Student: The target is an antitoxin, with this sequence: MTATVLQDTPSPRGRAPKSGSGTVRAFHLLGGRRIMKRAVHDQLDAHDMIVEGIPARSLLHLVDGVRVLSTGDVLNKAIGISIRTLQRRKADAQDTLLSPEQSSRAWRFAEILAQATDILGSQDAAEMWLVEPAIGLNNRRPVDLLASAAGAEAVGTYLTRLEYGVYT

The starting design is a 68-residue minibinder: SKEEIQYQLDRLQAEQLHQLYEAQDDYFADLKKSGGKHAKRLKAEFEAKIKRMKAAHAKEVEDFLAAN

Structure prediction before any mutation:
């Protein structure tokens, strides 16, 4: 079971992006209010949380709910922290904060996953898509581009093109 | 202003989404705790709860728009 039970049926013509809905979904992939102790309404709220640092527990929650992050070195490549380091921080106090860079990359991953889940119809499909080389990304895997802001922007743009059926 | 009304509507709908995802988290926790026992009942209860929440959420939006 994953966080995909409540997703809406994808409909490019019947769906308009809401400014906060993708951010709220990403927030819940990261453990929601019960872990982060505050609510998120828009990207400015997400920014504030990122610069403060999100709890390591939030990333552990994401890893628990997203199978691809437990395979190979995907977690380290996408977010910049090993599962071993995360588990060590879990044993300490579970209130240890990630760096702003790690928090930004974790949040970015969650946002792309949520967007892909919505567009492709399921989290299983989105996770498969993340690790398959894409012709529209010059035969790169989407997950390999998430380490940088420029790469993540390219992935987000590509997803938008998939949603509206626009290929060049 | 219309911009302020839209902002408050966005916040209302974000709160509604938080509640729906929290209900889903509770359902997954109940499934895990039961070890697979009662899965049919737990699913039916979850679906009924979501249906009630969505109906209440639609009413909340309706009332907000009527007041603004």
């Amino acid at each position: 079971m994953t966080a995909t039970v409540l997703q809406d049926t994808p409909s490019p013509r019947g769906r308009a992006p809401k400014s906060g809905s993708g951010t709220v979904r990403a927030f819940h992939l990261l453990g929601g209010r019960r872990i982060m102790k505050r609510a998120v309404h828009d990207q400015l709220d997400a920014h504030d949380m990122i610069v403060e640092g999100i709890p390591a527990r939030s990333l552990l929650h994401l890893v628990d709910g997203v199978r691809v992050l437990s395979t190979g070195d995907v977690l380290n490549k996408a977010i910049g922290i090993s599962i071993r380091t995360l588990q060590r921080r879990k044993a300490d106090a579970q209130d240890t904060l990630l760096s702003p860079e790690q928090s930004s990359r974790a949040w970015r991953f969650a946002e792309i996953l949520a967007q892909a889940t919505d567009i492709l119809g399921s989290q299983d499909a989105a996770e498969m898509w993340l690790v398959e080389p894409a012709i529209g990304l010059n035969n790169r895997r989407p997950v390999d581009l998430l380490a940088s802001a420029a790469g993540a922007e390219a992935v987000g743009t590509y997803l938008t093109r998939l949603e509206y059926g626009v290929y060049t | 202003s219309k911009e302020e009304i839209q902002y408050q509507l966005d916040r209302l709908q974000a709160e509604q989404l938080h509640q729906l995802y929290e209900a889903q988290d509770d359902y997954f926790a109940d499934l895990k705790k039961s070890g697979g026992k009662h899965a049919k009942r737990l699913k039916a209860e979850f679906e009924a709860k979501i249906k009630r929440m969505k109906a209440a959420h639609a009413k909340e939006v309706e009332d907000f728009l009527a007041a603004n």

How does it sit on the target?

Tutor: Mostly through its first helix. Binder Leu17, His18 and Tyr21 lie against a target helix bearing Val24, Phe27 and His28. Binder Glu15, Glu22 and Asp26 form salt bridges with target Arg33 or Arg34, and the second helix reaches the target's N-terminal loop. All these structures are computed, and every change in binding is a prediction rather than a measurement. The best design so far serves as the reference.

Student: What does p.Phe28Leu do? That first-helix ring rests on target Met1.

Tutor: The design is far less likely to bind, by the model, and has no reliable placement. Leucine is smaller and may cover the methionine less well, though that contact alone hardly explains so large a drop.

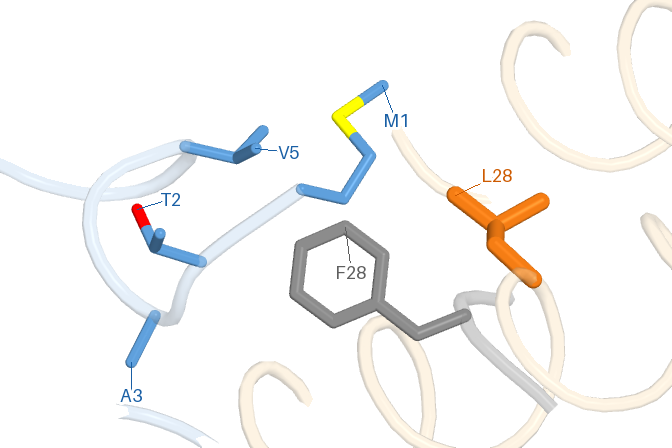
The p.Phe28Leu edit overlaid on the reference pose, with the old side chain gray, the new one orange, and target Met1, Thr2, Ala3 and Val5 blue. Throughout, dashed lines are the polar contacts of just the one model drawn; the text follows the consensus of the predictions, so the two can differ.

Student: What about p.Gln13Tyr, p.Glu22Tyr and p.Phe46Ile together? Gln13 hydrogen-bonds to target Lys18, Glu22 pairs with target Arg33 and leans on Arg34, and Phe46 touches target Val5.

Tutor: Binding becomes much less likely, and the model settles on no clear pose. Removing a negative charge beside the arginines is a plausible cause, but the edits cannot be judged separately.

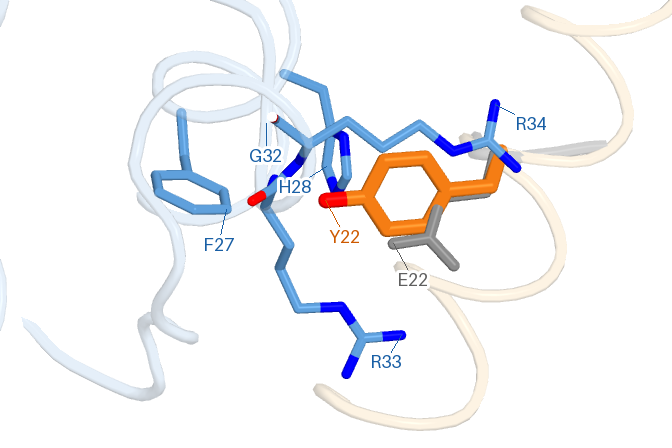
The p.Glu22Tyr edit overlaid on the reference pose, near target His28, Arg33 and Arg34.

Student: And p.Arg11Leu, where the arginine lies against target His41?

Tutor: By the model, this design is far less likely to bind, with no dependable pose. Target Asp42 is nearby, so a long, positive side chain probably suits this polar loop better than a hydrophobic one.

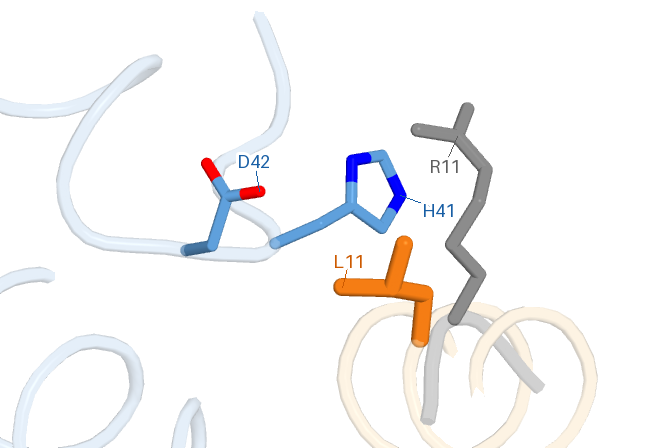
The p.Arg11Leu edit overlaid on the reference pose, beside target His41 and Asp42.

Student: Binder Asp25 only grazes target Arg34. How does p.Asp25Arg fare?

Tutor: The model finds it much less likely to bind and cannot place it with confidence. The edit puts a positive charge near target Arg33 and Arg34, which may repel it.

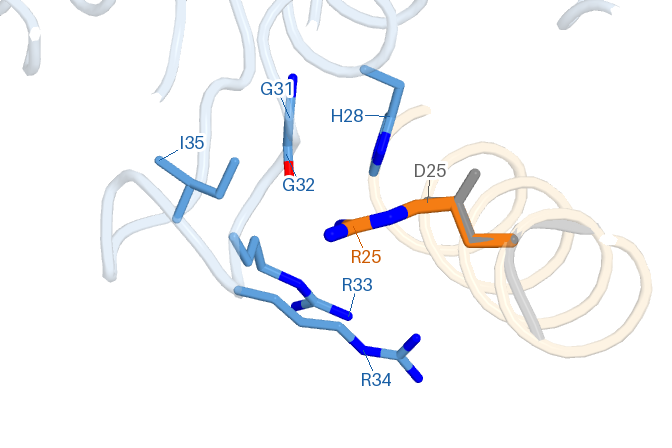
The p.Asp25Arg edit overlaid on the reference pose, near target His28, Arg33 and Arg34.

Student: Suppose p.Asp10Asn, p.Gln13Lys and p.Phe28Leu come together. The old residues respectively brush target Ser19, hydrogen-bond to target Lys18 and rest on target Met1.

Tutor: That design is far more likely to bind, by the model, and becomes the reference with all three edits. None of the new side chains keeps a stable target contact. Binder Tyr21 gains packing against target Val24, while binder His18 loses its hydrogen bond to target His28. Since p.Phe28Leu alone does badly, one or both of the other edits presumably make the difference, but the contacts do not show how.

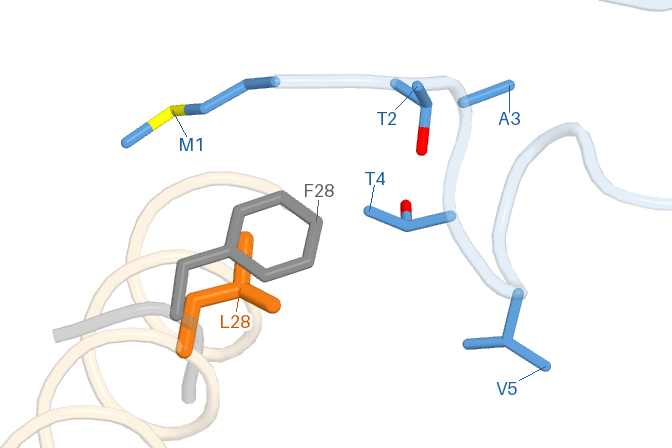
The p.Phe28Leu edit, with target residues Met1 through Val5.

Student: In the second helix, Phe46 sits against target Val5. What comes of p.Phe46Trp?

Tutor: The predicted chance of binding stays about the same, so the reference stands. Tryptophan also sits against that valine, and binder Gln24 gains a hydrogen bond to the backbone of target Thr2. Phenylalanine may already cover so small a partner adequately.

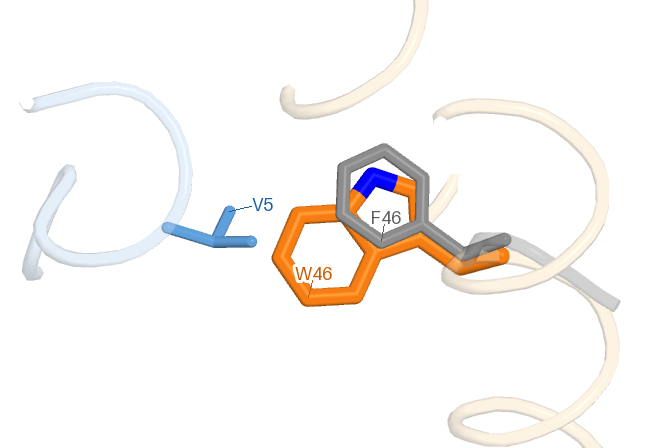
The p.Phe46Trp edit beside target Val5.

Student: Binder His18 touches target Val24, Phe27 and Arg33, and hydrogen-bonds to the backbone of target Val40. What about p.His18Asn?

Tutor: The design is more likely to bind, by the model, and the edit is carried forward. Asn18 keeps the backbone bond and the contact with target Phe27. Elsewhere, binder Tyr7 gains a hydrogen bond to target Asp42, and binder Arg11 forms salt bridges with target Asp42 and Asp45. Replacing the bulky ring may let the helix settle toward those acids.

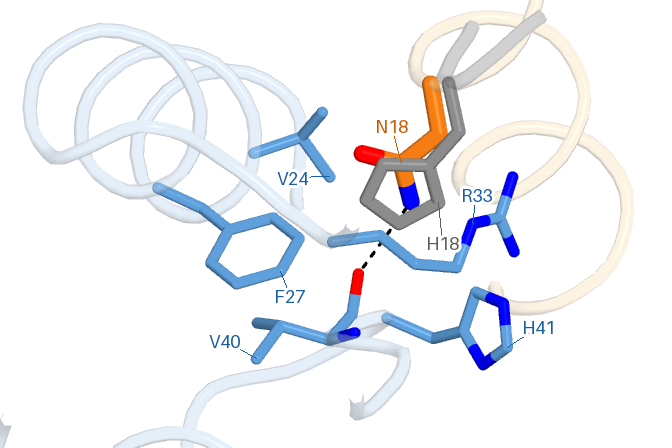
The p.His18Asn edit among target Val24, Phe27, Arg33 and Val40.

Student: Then what does p.Asn18Ile do, given that asparagine meets target Phe27 and the Val40 backbone?

Tutor: It makes binding more likely in the model, and this design becomes the reference. Ile18 gives up the hydrogen bond but lies against both target Val24 and Phe27. Binder Glu15 gains packing with target His41, and binder Asp25 with target His28. A compact hydrophobic side chain seems to be worth more on this nonpolar patch than the bond it replaces.

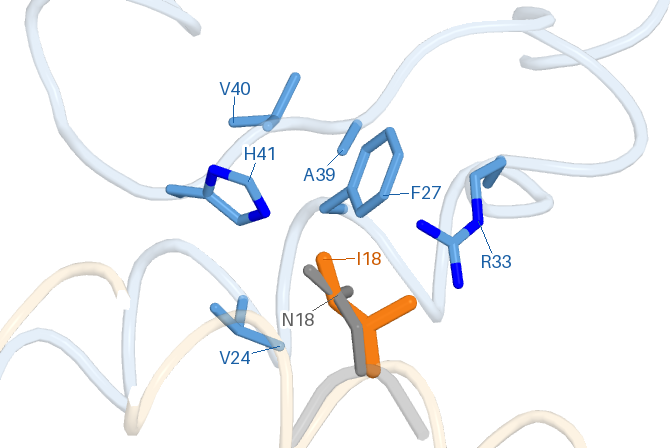
The p.Asn18Ile edit among target Val24, Phe27, Ala39 and Val40.

Student: Lys43, in the binder's second helix, leans on target Met1. What happens with p.Lys43Gln?

Tutor: The design is about as likely to bind, by the model, and the edit is left behind. Glutamine makes no lasting target contact, which suggests that touching the tip of the target chain adds little.

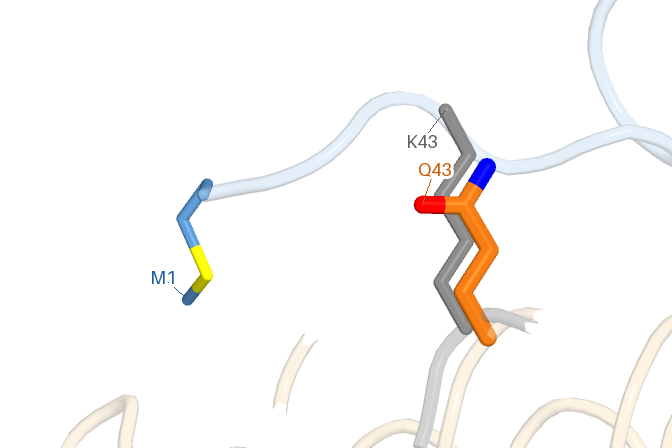
The p.Lys43Gln edit near target Met1.

Student: Binder Asp25 now lies against target His28 and hydrogen-bonds to it. How about p.Asp25Thr?

Tutor: Predicted binding is far less likely, and no trustworthy pose emerges. Threonine lacks the carboxylate, and its branching suits helices poorly. With arginine also faring badly here, the likely preference is for an acid facing target His28 and Arg34.

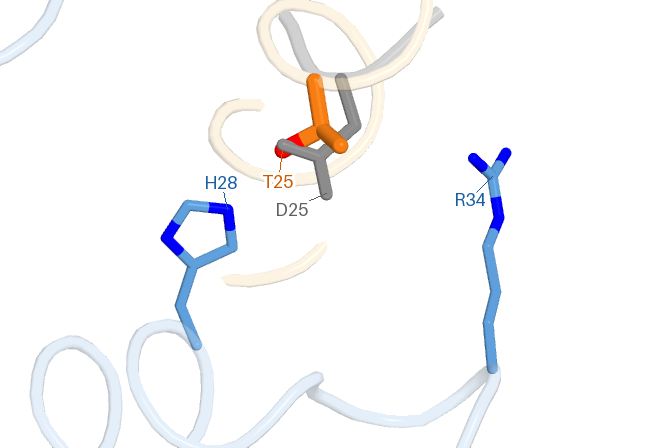
The p.Asp25Thr edit overlaid on the reference pose, with target His28 and Arg34.

Student: And p.Tyr7Ser? That tyrosine, early in the first helix, hydrogen-bonds to target Asp42.

Tutor: The model sees little change in the likelihood of binding, and the reference keeps Tyr7. The much shorter serine has no consistent partner, so this bond at the rim appears dispensable.

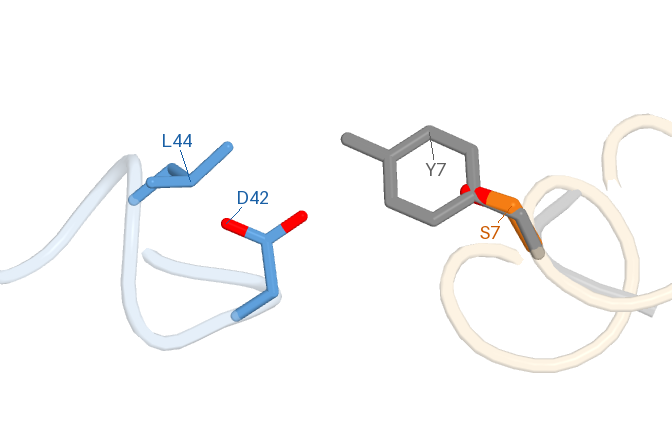
The p.Tyr7Ser edit near target Asp42 and Leu44.

Student: Binder Tyr21 nestles among target Leu6, Val24, Arg25 and His28. What does p.Tyr21Phe do?

Tutor: It leaves the design about equally likely to bind, by the model, so Tyr21 stays. Phenylalanine touches the same residues, suggesting that the ring does the work and the hydroxyl adds little.

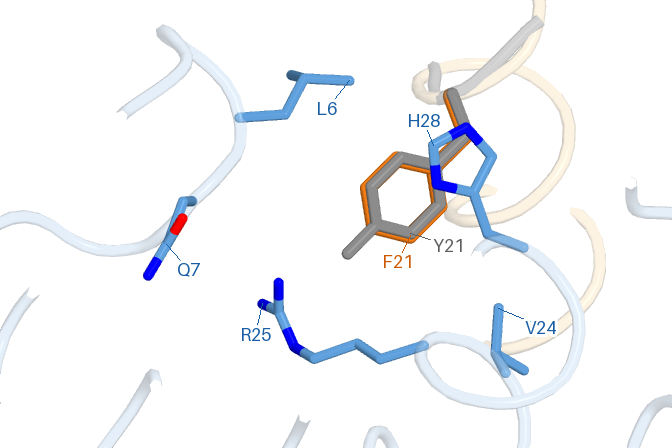
The p.Tyr21Phe edit among target Leu6, Val24, Arg25 and His28.

Student: What about p.Tyr21Glu, starting from those same contacts?

Tutor: By the model, it is far less likely to bind. The pose shifts, Glu21 meets target Leu162, and binder Phe46 loses target Val5. A charged side chain probably cannot replace the broad packing surface of a ring at the original site.

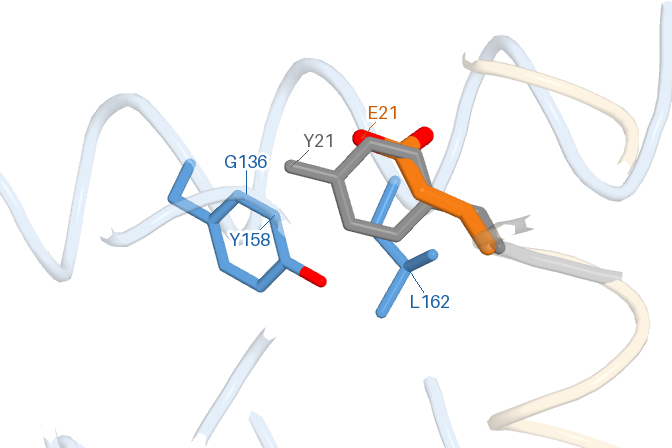
The p.Tyr21Glu edit with both binders overlaid, near target Gly136, Tyr158 and Leu162.

Student: Take p.Tyr7Arg, p.Ile18Met and p.Gln24Glu together. Tyr7 bonds to target Asp42, Ile18 covers target Val24 and Phe27, and Gln24 touches target Thr4.

Tutor: The model rates this design less likely to bind, and none of the edits is kept. Arg7 finds no stable partner, and Glu24 touches target Ala3. Met18 keeps target Phe27 but trades Val24 for Ala39, Val40 and His41, while binder Glu15 loses its packing with that histidine. Drifting off the valine may be the cost, though any of the edits could contribute.

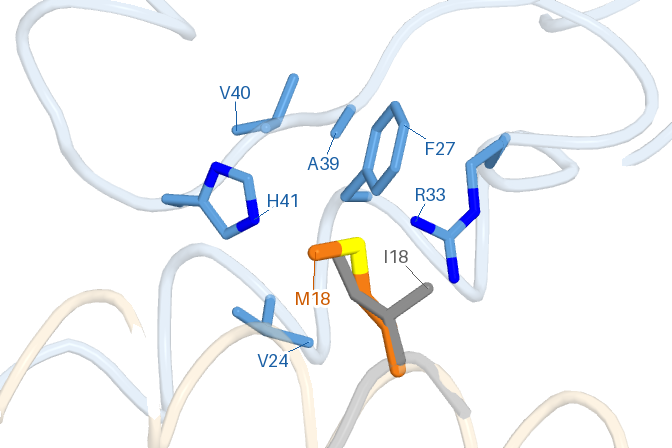
The p.Ile18Met edit among target Val24, Phe27, Ala39, Val40 and His41.

Student: Binder Gln19 just brushes target Arg33. What follows from p.Gln19Ile?

Tutor: Binding is about as likely as before in the model, and the reference is unchanged. Isoleucine makes the same glancing contact, so the position is probably too peripheral for this swap to matter.

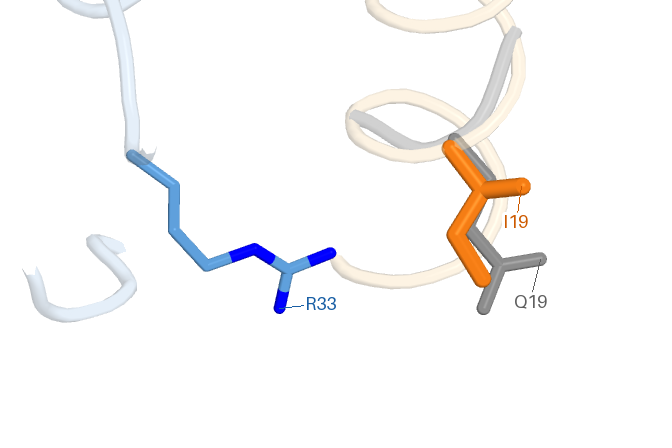
The p.Gln19Ile edit beside target Arg33.

Student: How do p.Ala14Val, p.Tyr21Ala and p.Asp25Phe fare together? Ala14 sits against target His41, Tyr21 spans target Leu6, Val24, Arg25 and His28, and Asp25 bonds to that His28.

Tutor: The design is much less likely to bind, by the model, and adopts a different pose. Val14 meets target Leu120, Ala125 and Trp129, Ala21 meets target Tyr158 and Leu162, and Phe25 meets target Gly136. Losing both the ring and the acid plausibly undoes the original site, as the single edits there suggest. The valine's own effect is unknown.

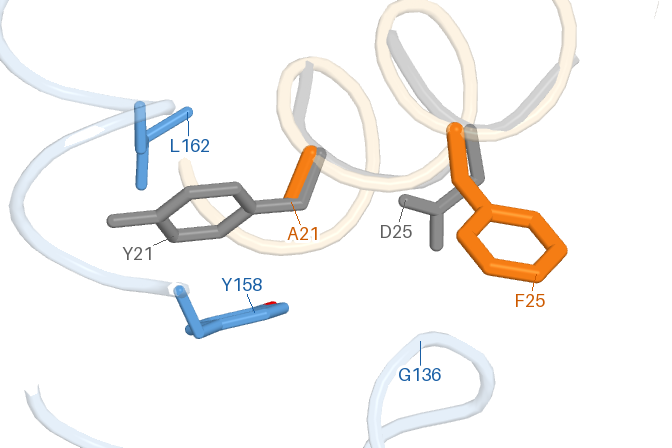
The p.Tyr21Ala and p.Asp25Phe edits with both binders overlaid, near target Gly136, Tyr158 and Leu162.

Student: And p.Ile18Lys, where isoleucine lies on target Val24 and Phe27?

Tutor: That makes binding far less likely in the model, with no convincing placement. Lysine would bring a charge onto a nonpolar patch, close to the positive target Arg33. That may explain why neutral asparagine is accommodated here and lysine is not.

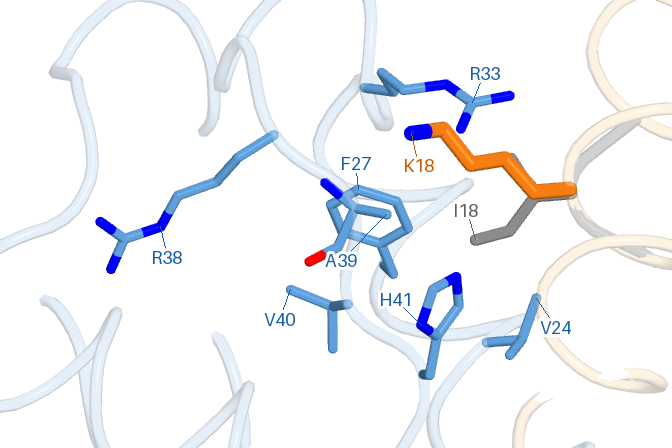
The p.Ile18Lys edit overlaid on the reference pose, near target Val24, Phe27 and Arg33.

Student: Binder Leu20 rests against target Leu6. What does p.Leu20Ala change?

Tutor: Very little: the design is about as likely to bind, by the model, and Leu20 stays. Alanine still reaches the target leucine, so the extra bulk seems unnecessary.

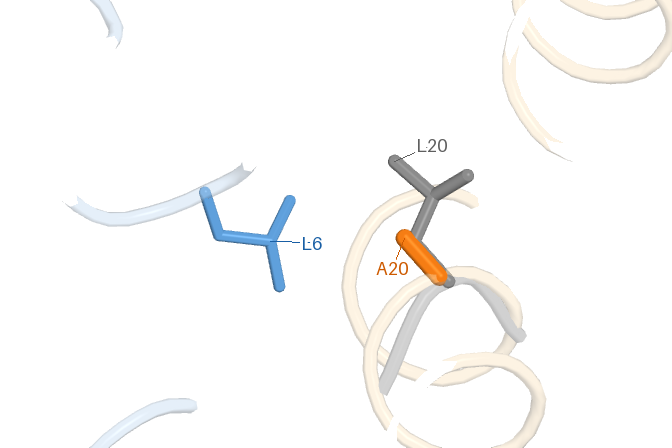
The p.Leu20Ala edit beside target Leu6.

Student: What about p.Tyr7His, at the tyrosine that hydrogen-bonds to target Asp42?

Tutor: The modelled likelihood of binding holds roughly level, and the edit is not adopted. Histidine only skims that aspartate, which, as with serine, suggests the bond is optional.

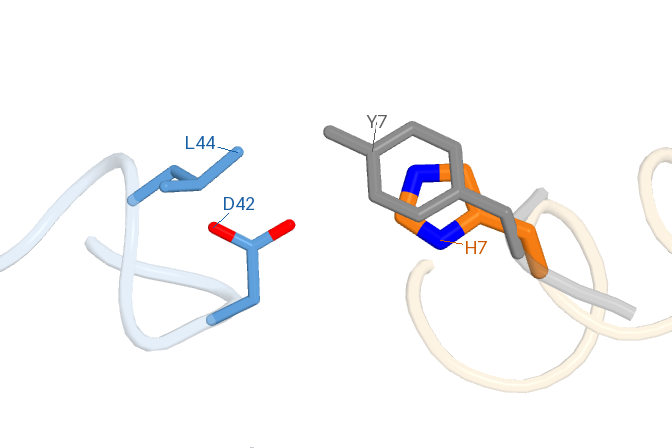
The p.Tyr7His edit near target Asp42 and Leu44.

Student: Which design is best overall?

Tutor: The one carrying p.Asp10Asn, p.Gln13Lys, p.His18Ile and p.Phe28Leu. By the model, it is far more likely to bind than the start, and its interface is predicted with confidence. Its sequence is: SKEEIQYQLNRLKAEQLIQLYEAQDDYLADLKKSGGKHAKRLKAEFEAKIKRMKAAHAKEVEDFLAAN

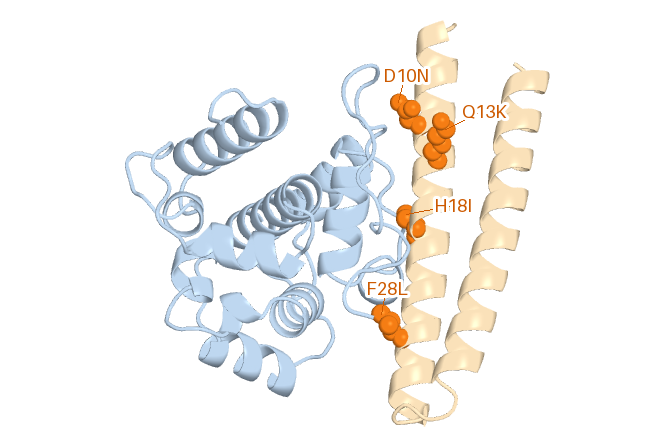
The whole final complex, with the target pale blue, the binder pale orange, and side chains that differ from the start as orange spheres.

Student: So what does this target want from a binder?

Tutor: The predictions favor a helix with a hydrophobic center laid across target Val24, Phe27 and His28. Binder position 18 does best with a compact nonpolar side chain, isoleucine among those tried, and position 21 with an aromatic ring, either tyrosine or phenylalanine.

Around that center they favor complementary charges: binder Asp25 facing target His28, and binder Arg11 reaching target His41, Asp42 and Asp45. Binder Glu15, Glu22 and Asp26 pair with target Arg33 or Arg34, though none is edited alone. Binder Asn10, Lys13 and Leu28 are supported only as a set, while positions 7, 19, 20, 43 and 46 tolerate the single edits tried.

The predictions argue against lysine at binder position 18, trading the ring at 21 for a charge, replacing Arg11 with a hydrophobic residue, and giving up the acid at 25.